Tuning a nanobody against a peptidoglycan-associated lipoprotein

Target, peptidoglycan-associated lipoprotein from Halobacteriovoraceae: MDASDVDLELNADSDSGKTGPLQTVNFAYNSASLSSATKDKLRAAATFLKAASSVEVQVEGHCDERGGVQYNLALGERRAKAVRNYLVALGVSGSRISTISFGKERPVAFGHDESAWSQNRRGNFVITAK

Starting nanobody (VHH): QVQLVESGGGLVQPGGSLRLSCAASRSTLRPYSDGWYRQAPGKERESVASHKPGRDPIYADSVKGRFTISRDNAKNTVYLQMNSLKPEDTAVYYCTTAYVKGDGASWGQGTQVTVSS

Predicted complex (target, then binder):
Amino acid sequence: MDASDVDLELNADSDSGKTGPLQTVNFAYNSASLSSATKDKLRAAATFLKAASSVEVQVEGHCDERGGVQYNLALGERRAKAVRNYLVALGVSGSRISTISFGKERPVAFGHDESAWSQNRRGNFVITAK
Amino acid sequence: QVQLVESGGGLVQPGGSLRLSCAASRSTLRPYSDGWYRQAPGKERESVASHKPGRDPIYADSVKGRFTISRDNAKNTVYLQMNSLKPEDTAVYYCTTAYVKGDGASWGQGTQVTVSS
């Protein structure tokens, strides 16, 4: 029996809910700080990644619509790196985790209020090898 | 590095259609996220459409139902089919594709779409 019962597919992402213990994490406005809720999700992600040693991921950094394109590209990169660095601190090899920022250019919600913005301020996991 | 080249822009009447193409250079990298965005004069770039292989596309409300993003993997080409065009759609349109284990997203140089008012 496979060491993992989770049915992972290449390019599956946590926004779709099909990556098992790898869950999308969210951020407060204008911040790359990891909340305690995010750290709980990242501990579960790290446990999974250590058990499933062939799995590699890319962390996508995302922002809400407010602010300029270049500012949000930088903020998204800080968010993605914060997630990666935390997973590395938990014992996941950095070579298994890449980062990319999409800034505000890949929203999951289109609205001009907190209900949309809170969804867009996120780190999304993408399965890049298994 | 993968290079992206947009084409298919031009001048069109309101209500008309255009299909934009975004051809990528040959590469062994696997694409995993495509996007189209646009920038009108004096405005910031805005996302128009995006999709990941095997997932339903996501569209801005202003284009939903009128625009369709797609990809032909055999040709390494991403498309944006634009129907029922409006003067408000006038902009330079850019494609972008992110690749598995690539060095960030690749961006094209843009193609102008002008919808006469």
């Amino acid at each position: 029996m496979d060491a993992s019962d989770v049915d992972l597919e290449l390019n599956a992402d946590s926004d779709s809910g099909k990556t098992g213990p790898l869950q999308t994490v969210n951020f407060a406005y204008n911040s790359a700080s990891l909340s305690s809720a995010t750290k709980d999700k990242l501990r579960a992600a790290a446990t999974f990644l250590k058990a499933a040693s062939s799995v590699e991921v890319q962390v996508e950094g995302h922002c809400d619509e407010r602010g300029g394109v270049q500012y949000n590209l930088a903020l998204g990169e800080r968010r993605a790196k914060a997630v990666r660095n935390y997973l590395v601190a938990l014992g996941v090899s950095g070579s298994r985790i890449s980062t990319i920022s999409f800034g505000k250019e890949r929203p999951v919600a289109f609205g001009h209020d907190e209900s949309a913005w809170s969804q867009n301020r996120r780190g999304n996991f993408v399965i890049t090898a298994k | 590095q993968v290079q992206l080249v947009e084409s298919g822009g031009g001048l069109v009447q309101p209500g008309g259609s255009l299909r934009l193409s975004c051809a990528a250079s040959r590469s062994t990298l696997r694409p995993y996220s495509d996007g189209w965005y646009r920038q009108a004069p004096g405005k910031e770039r805005e996302s128009v459409a995006s999709h990941k292989p095997g997932r339903d596309p996501i569209y801005a409300d202003s284009v939903k139902g009128r625009f369709t993003i797609s990809r032909d993997n055999a040709k390494n080409t991403v498309y944006l089919q634009m129907n029922s065009l409006k003067p408000e759609d006038t902009a330079v349109y850019y494609c972008t594709t992110a690749y598995v284990k690539g060095d960030g997203a690749s961006w094209g140089q843009g193609t102008q779409v002008t919808v006469s008012s």

The site spanned several target strands and the neighboring loops. It mixed acidic residues (Asp13, Glu56, Glu60), basic ones (Lys104, Arg106) and hydrophobic patches (Phe102, Phe110, Val126), and the nanobody met it with all three CDRs and part of its framework. Numbering is sequential along each chain and follows no antibody scheme. All structures and binding outcomes here were computed, with no measurements behind them.

Trial 1, Lys52Tyr in CDR2, raised predicted affinity. The lysine had formed salt bridges with target Asp13 and Glu60. The tyrosine lay against both and hydrogen bonded to Glu60, while binder Pro53 gained contact with target Asn11. A broad ring with a hydroxyl donor apparently suited this acidic patch better than a flexible positive charge. This became the running best.

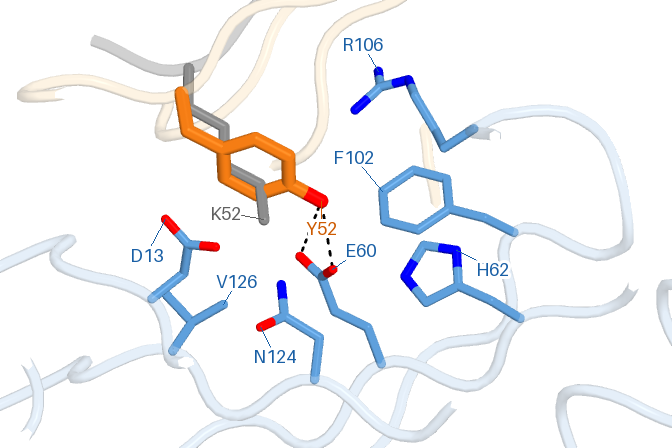
Lys52Tyr near target Asp13 and Glu60, with the old side chain gray, the new one orange and target residues blue. Each close-up shows one of several predicted models, with close polar atoms joined by dashes; the text follows the consensus of the predictions, so the two can differ.

In trial 2, Gly35Lys in CDR1 underperformed badly in silico and was dropped. The glycine had only grazed target Arg106, and the variant could not be placed reliably on the target. A long, positive side chain may have lacked room or been repelled by that arginine.

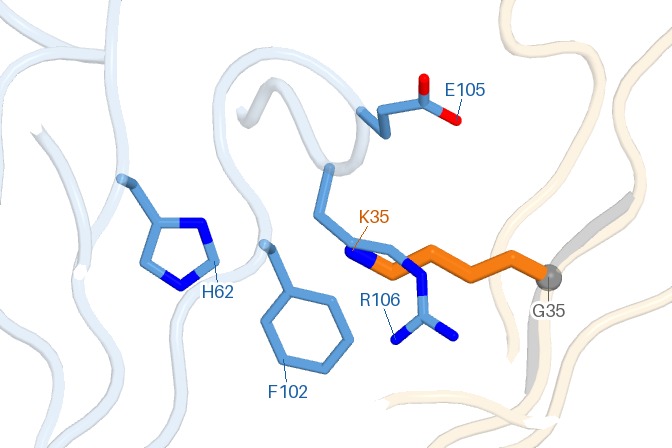
Gly35Lys overlaid on the earlier design's pose, with target His62, Phe102, Glu105 and Arg106.

Trial 3, Tyr99Asp in CDR3, made predicted binding far weaker and was discarded. The tyrosine had made only marginal contact with target Gln58, and the variant gave no trustworthy complex, so the contacts did not explain the loss. Perhaps the ring supported the shape of CDR3.

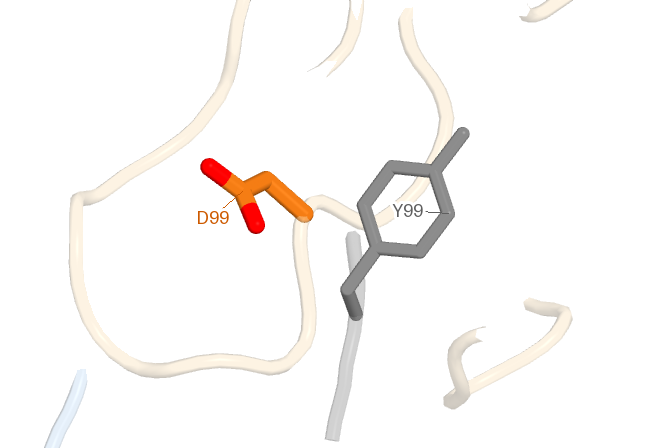
Tyr99Asp overlaid on the earlier design's pose, with no target residue near enough to draw.

With Tyr59Trp in CDR2, trial 4 outperformed the running best in silico and replaced it. Either ring merely brushed target Phe110, but elsewhere the backbone of binder Tyr99 gained a hydrogen bond to target Gln58. Nothing at position 59 accounted for the gain, which may have been indirect.

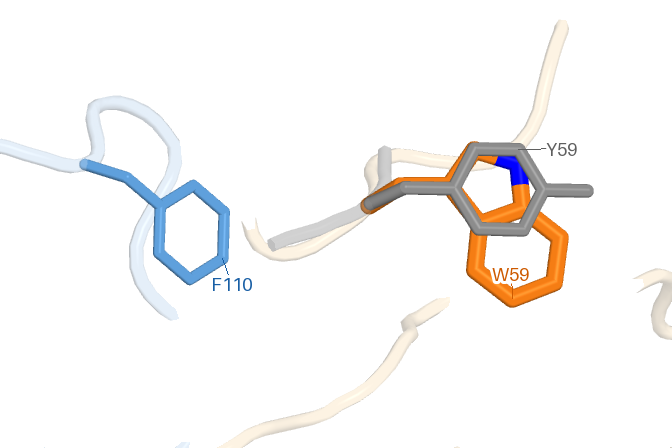
Tyr59Trp beside target Phe110.

Trial 5 combined Tyr32His + Tyr52His + Ile58Gly, and predicted affinity was far lower. Tyr32 had rested against target Asn11, Glu60 and Val126, hydrogen bonding to Gln58 and Glu60. Tyr52 had also bonded to Glu60, and Ile58 had covered target Val108 and Phe110. No dependable binding geometry emerged. Shrinking all three probably removed too much packing, though no single edit could be blamed, and none was kept.

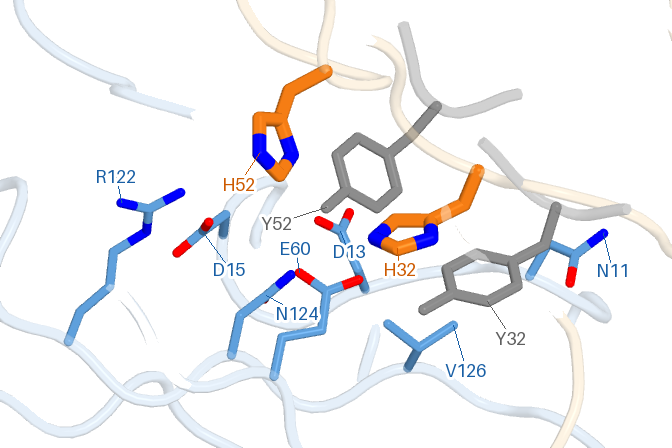
Tyr32His and Tyr52His among target residues including Asn11, Asp13, Glu60 and Val126.

Gly54Leu in CDR2, trial 6, left predicted binding essentially unchanged. Where glycine had hardly reached target Lys18, leucine made a backbone hydrogen bond to it and leaned on target Glu9 and Ala12. Binder Arg55 gained a salt bridge to target Asp15 but also approached the like charge of target Arg122, and binder Tyr99 lost its bond to Gln58. Gains and costs may have canceled, and the running best stayed as it was.

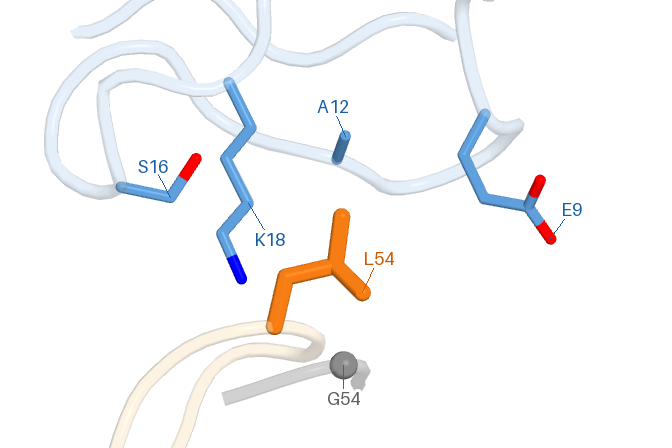
Gly54Leu with target Glu9, Ala12, Ser16 and Lys18.

Trial 7, Pro57Ala + Thr97Leu + Gly102Val, was computed to be unfavorable and was set aside. Position 57 had no lasting target contact before or after, Leu97 just reached target Arg106, and Val102 lost the glycine's faint contact with target Gln58. Binder Ser50 and Thr96 picked up bonds to target Pro107 and Arg106, respectively, while binder Arg30 let go of target Leu10, Asn11 and Thr128. That suggested a shift in seating that cost more than it returned.

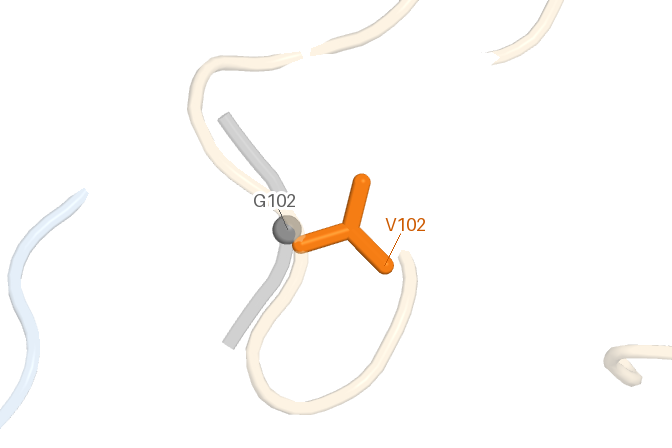
Gly102Val, with no target residue within drawing range.

Trial 8 brought Gly54Leu + Asp103Glu + Ala105Leu, and predicted binding was stronger. Leu54 settled against target Glu9, Ala12 and Lys18, and Glu103 skimmed target Ile100, where the aspartate had had no steady partner. Ala105 had touched only target Phe102, whereas Leu105 also reached Glu105 and Arg106. Binder Ser33 added a backbone bond to Arg106 and Arg55 paired with target Asp15, although some polar links disappeared, including the salt bridge from binder Glu44 to target Lys104.

Since Gly54Leu alone had been neutral, the CDR3 edits likely contributed. The wider reach of Leu105 was a plausible reason, but it was not isolated. All three edits were carried forward.

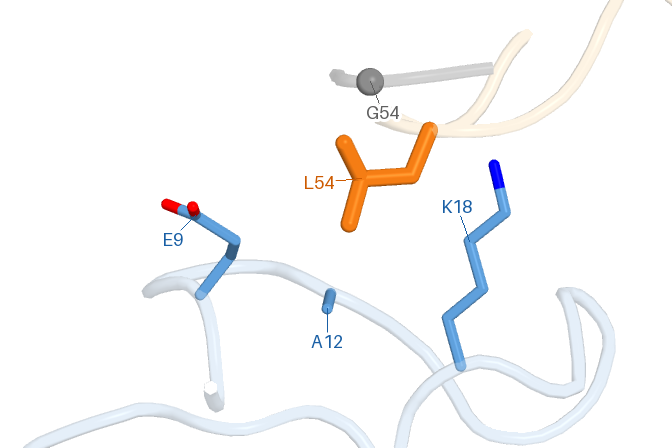
Gly54Leu next to target Glu9, Ala12 and Lys18.

In trial 9, Leu29Phe + Ile58Leu + Glu103Thr gave higher predicted affinity and became the running best. Position 29 still had no steady target contact, and position 103 still only skimmed target Ile100. Leu58 kept the isoleucine's contacts with target Val108 and Phe110 and added Pro107, while binder Ala60 slipped off Phe110. Leucine branches farther from the backbone and may have fitted this nonpolar patch better, but the credit belonged to the set.

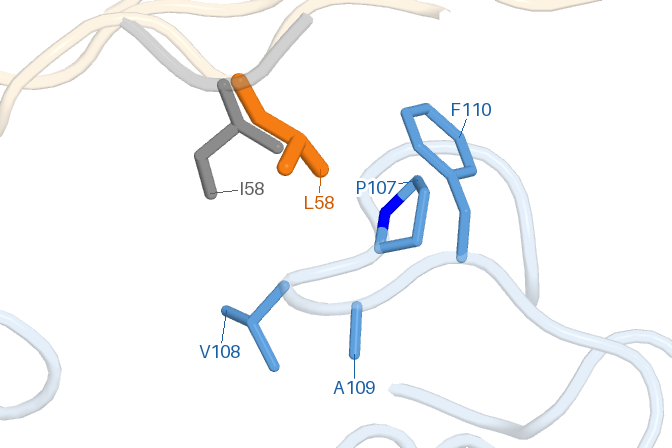
Ile58Leu with target Pro107, Val108, Ala109 and Phe110.

Trial 10, Gly104His in CDR3, underperformed in silico and was not retained. The glycine had lightly touched target Ile100, Ser101 and Phe102, and histidine brushed only Ile100. Binder Ala60 regained Phe110, but Leu58 lost target Pro107, Thr96 lost its backbone bond to target Arg106, and Leu105 lost target Glu105. The added bulk probably nudged CDR3 out of place.

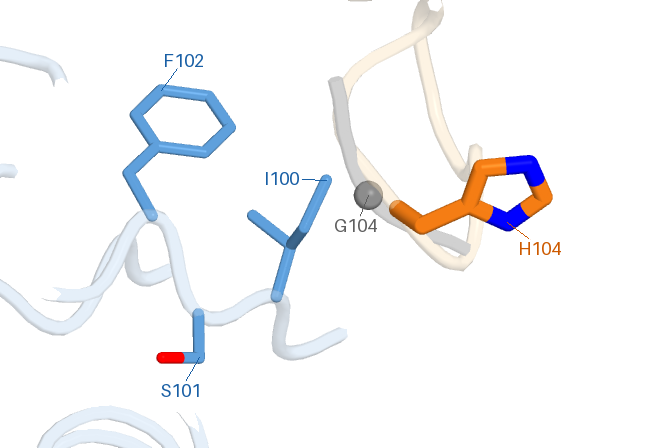
Gly104His near target Ile100, Ser101 and Phe102.

Arg55Leu in CDR2, trial 11, lowered predicted affinity sharply, so the arginine stayed. Leucine preserved the packing against target Asp15 and Ser16 but could not replace the salt bridges to Asp13 and Asp15. Binder Tyr52 also lost target Arg106, and Leu54 lost target Glu9. Charge pairing here seemed to outweigh any repulsion from target Arg122.

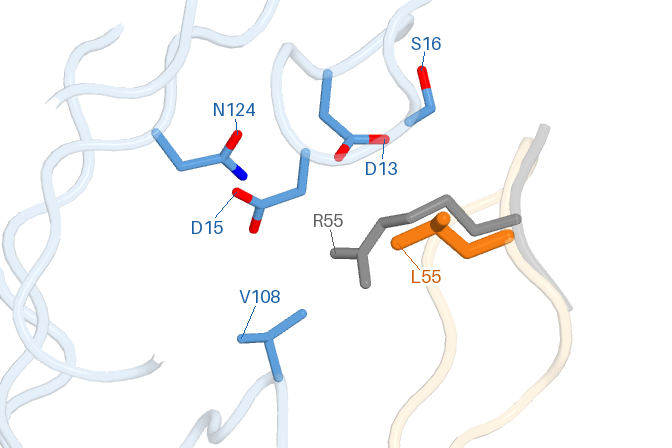
Arg55Leu with target residues including Asp13, Asp15 and Ser16.

Trial 12 tested Gly102Val alone, and predicted binding was weaker. Both residues sat at the fringe of target Gln58 and Ile100. The framework gained contacts, including binder Tyr37 with target Arg106, but in CDR3 Thr96 lost a hydrogen bond to Arg106 and Leu105 came away from target Glu105 and Arg106. Glycine may have allowed a loop shape that a beta-branched residue resists, and it was kept.

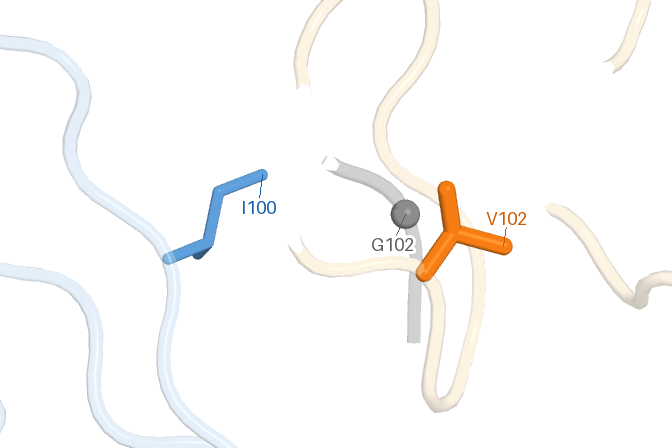
Gly102Val beside target Ile100.

Trial 13, Tyr32Phe + Ser33His + Leu54Tyr, was computed to be strongly unfavorable and was rejected. Phe32 still lay against target Asn11 and Val126 but lacked the hydrogen bonds to Gln58 and Glu60. His33 bonded to target Arg106, as serine had, and also reached Glu60 and Phe102, while Tyr54 added contacts with target Leu10 and Asn11. Meanwhile binder Tyr52 lost target Asp13 and its bond to Glu60. The new contacts apparently could not make up for the disturbed network around Glu60.

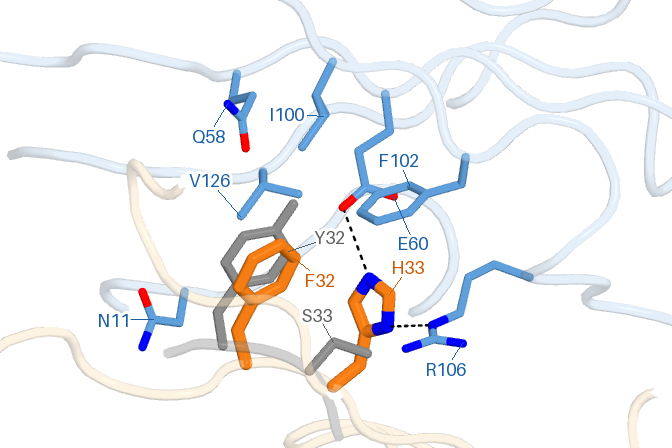
Tyr32Phe and Ser33His with target residues including Gln58, Glu60, Phe102 and Arg106.

With Arg30Asp + Gly35Gln + Ala98Asp, trial 14 underperformed by a wide margin in silico and went no further. Arg30 had engaged target Leu10, Asn11 and Thr128, Gly35 had bordered target Arg106, and Ala98 had rested on target Phe102. The variant's placement was too uncertain to read. Charge reversal at 30, crowding at 35 and a carboxylate against an aromatic face at 98 were all possible causes.

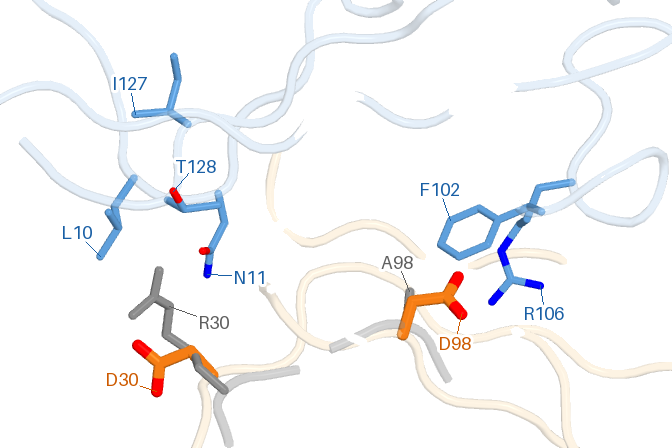
Arg30Asp and Ala98Asp overlaid on the earlier design's pose, with target residues including Leu10, Asn11, Phe102 and Thr128.

Trial 15, Tyr52Lys + Leu58Ile + Leu105Ala, restored three starting residues and made predicted binding much weaker. Lys52 recovered its salt bridges to target Asp13 and Glu60 but gave up the ring's packing against Glu60 and Arg106. Ile58 lost target Pro107, and Ala105 held none of the leucine's contacts. This fitted the idea that packing drove the earlier gains, and the running best stood.

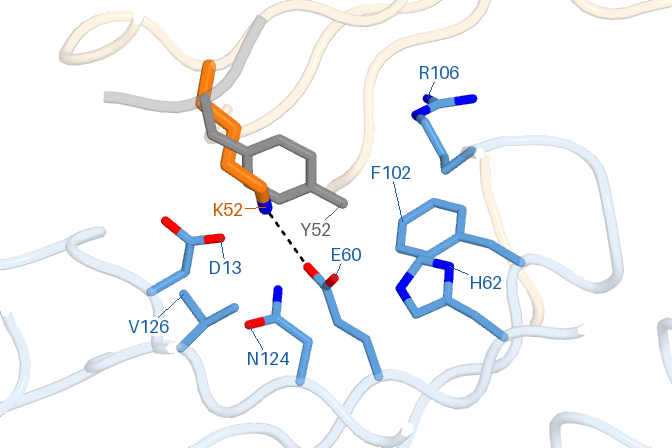
Tyr52Lys with target residues including Asp13, Glu60 and Arg106.

In trial 16, Tyr32Phe alone gave far lower predicted affinity and was not adopted. Without its hydroxyl, the ring stayed on target Asn11 and Val126 but no longer engaged Gln58 or Glu60, and binder Tyr52 lost contact with target Arg106. The hydroxyl likely satisfied polar groups that are costly to cover without a partner. Its removal could have been enough to explain trial 13, which left the other two edits there unjudged.

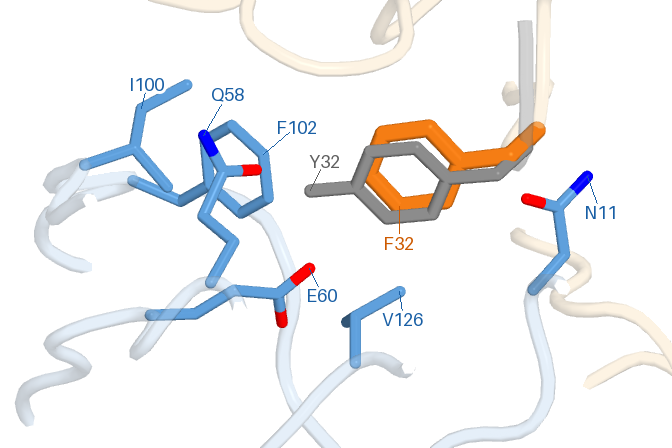
Tyr32Phe with target residues including Asn11, Gln58, Glu60 and Val126.

The overall best was the design from trial 9, carrying Leu29Phe + Lys52Tyr + Gly54Leu + Ile58Leu + Tyr59Trp + Asp103Thr + Ala105Leu relative to the start. It far outperformed the starting nanobody in silico, and its interface was modelled with confidence.

Final sequence: QVQLVESGGGLVQPGGSLRLSCAASRSTFRPYSDGWYRQAPGKERESVASHYPLRDPLWADSVKGRFTISRDNAKNTVYLQMNSLKPEDTAVYYCTTAYVKGTGLSWGQGTQVTVSS

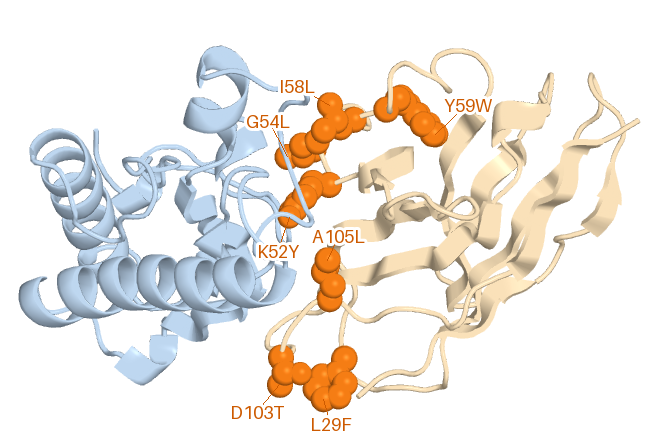
The whole final complex, with the target pale blue, the binder pale orange and side chains that differ from the start as orange spheres.

Against this target, the predictions favored tyrosines at binder positions 32 and 52, each offering a ring for packing and a hydroxyl for target Glu60, and arginine at 55 to pair with target Asp13 and Asp15. Single edits supported each of those, as well as tryptophan at 59, whose benefit went unexplained. Evidence from combined edits pointed to leucine at 58 for target Pro107, Val108 and Phe110, and leucine at 105 for target Phe102, Glu105 and Arg106. Binder Arg30 and a small nonpolar residue at 98 also looked worth keeping, though neither was tested alone.

The predictions disfavored removing the hydroxyl at 32 or the charge at 55, replacing Tyr99 with aspartate, and putting bulky side chains in place of binder Gly35, Gly102 or Gly104. Those last four positions hardly met the target, so sparse contact did not mean a residue was free to change.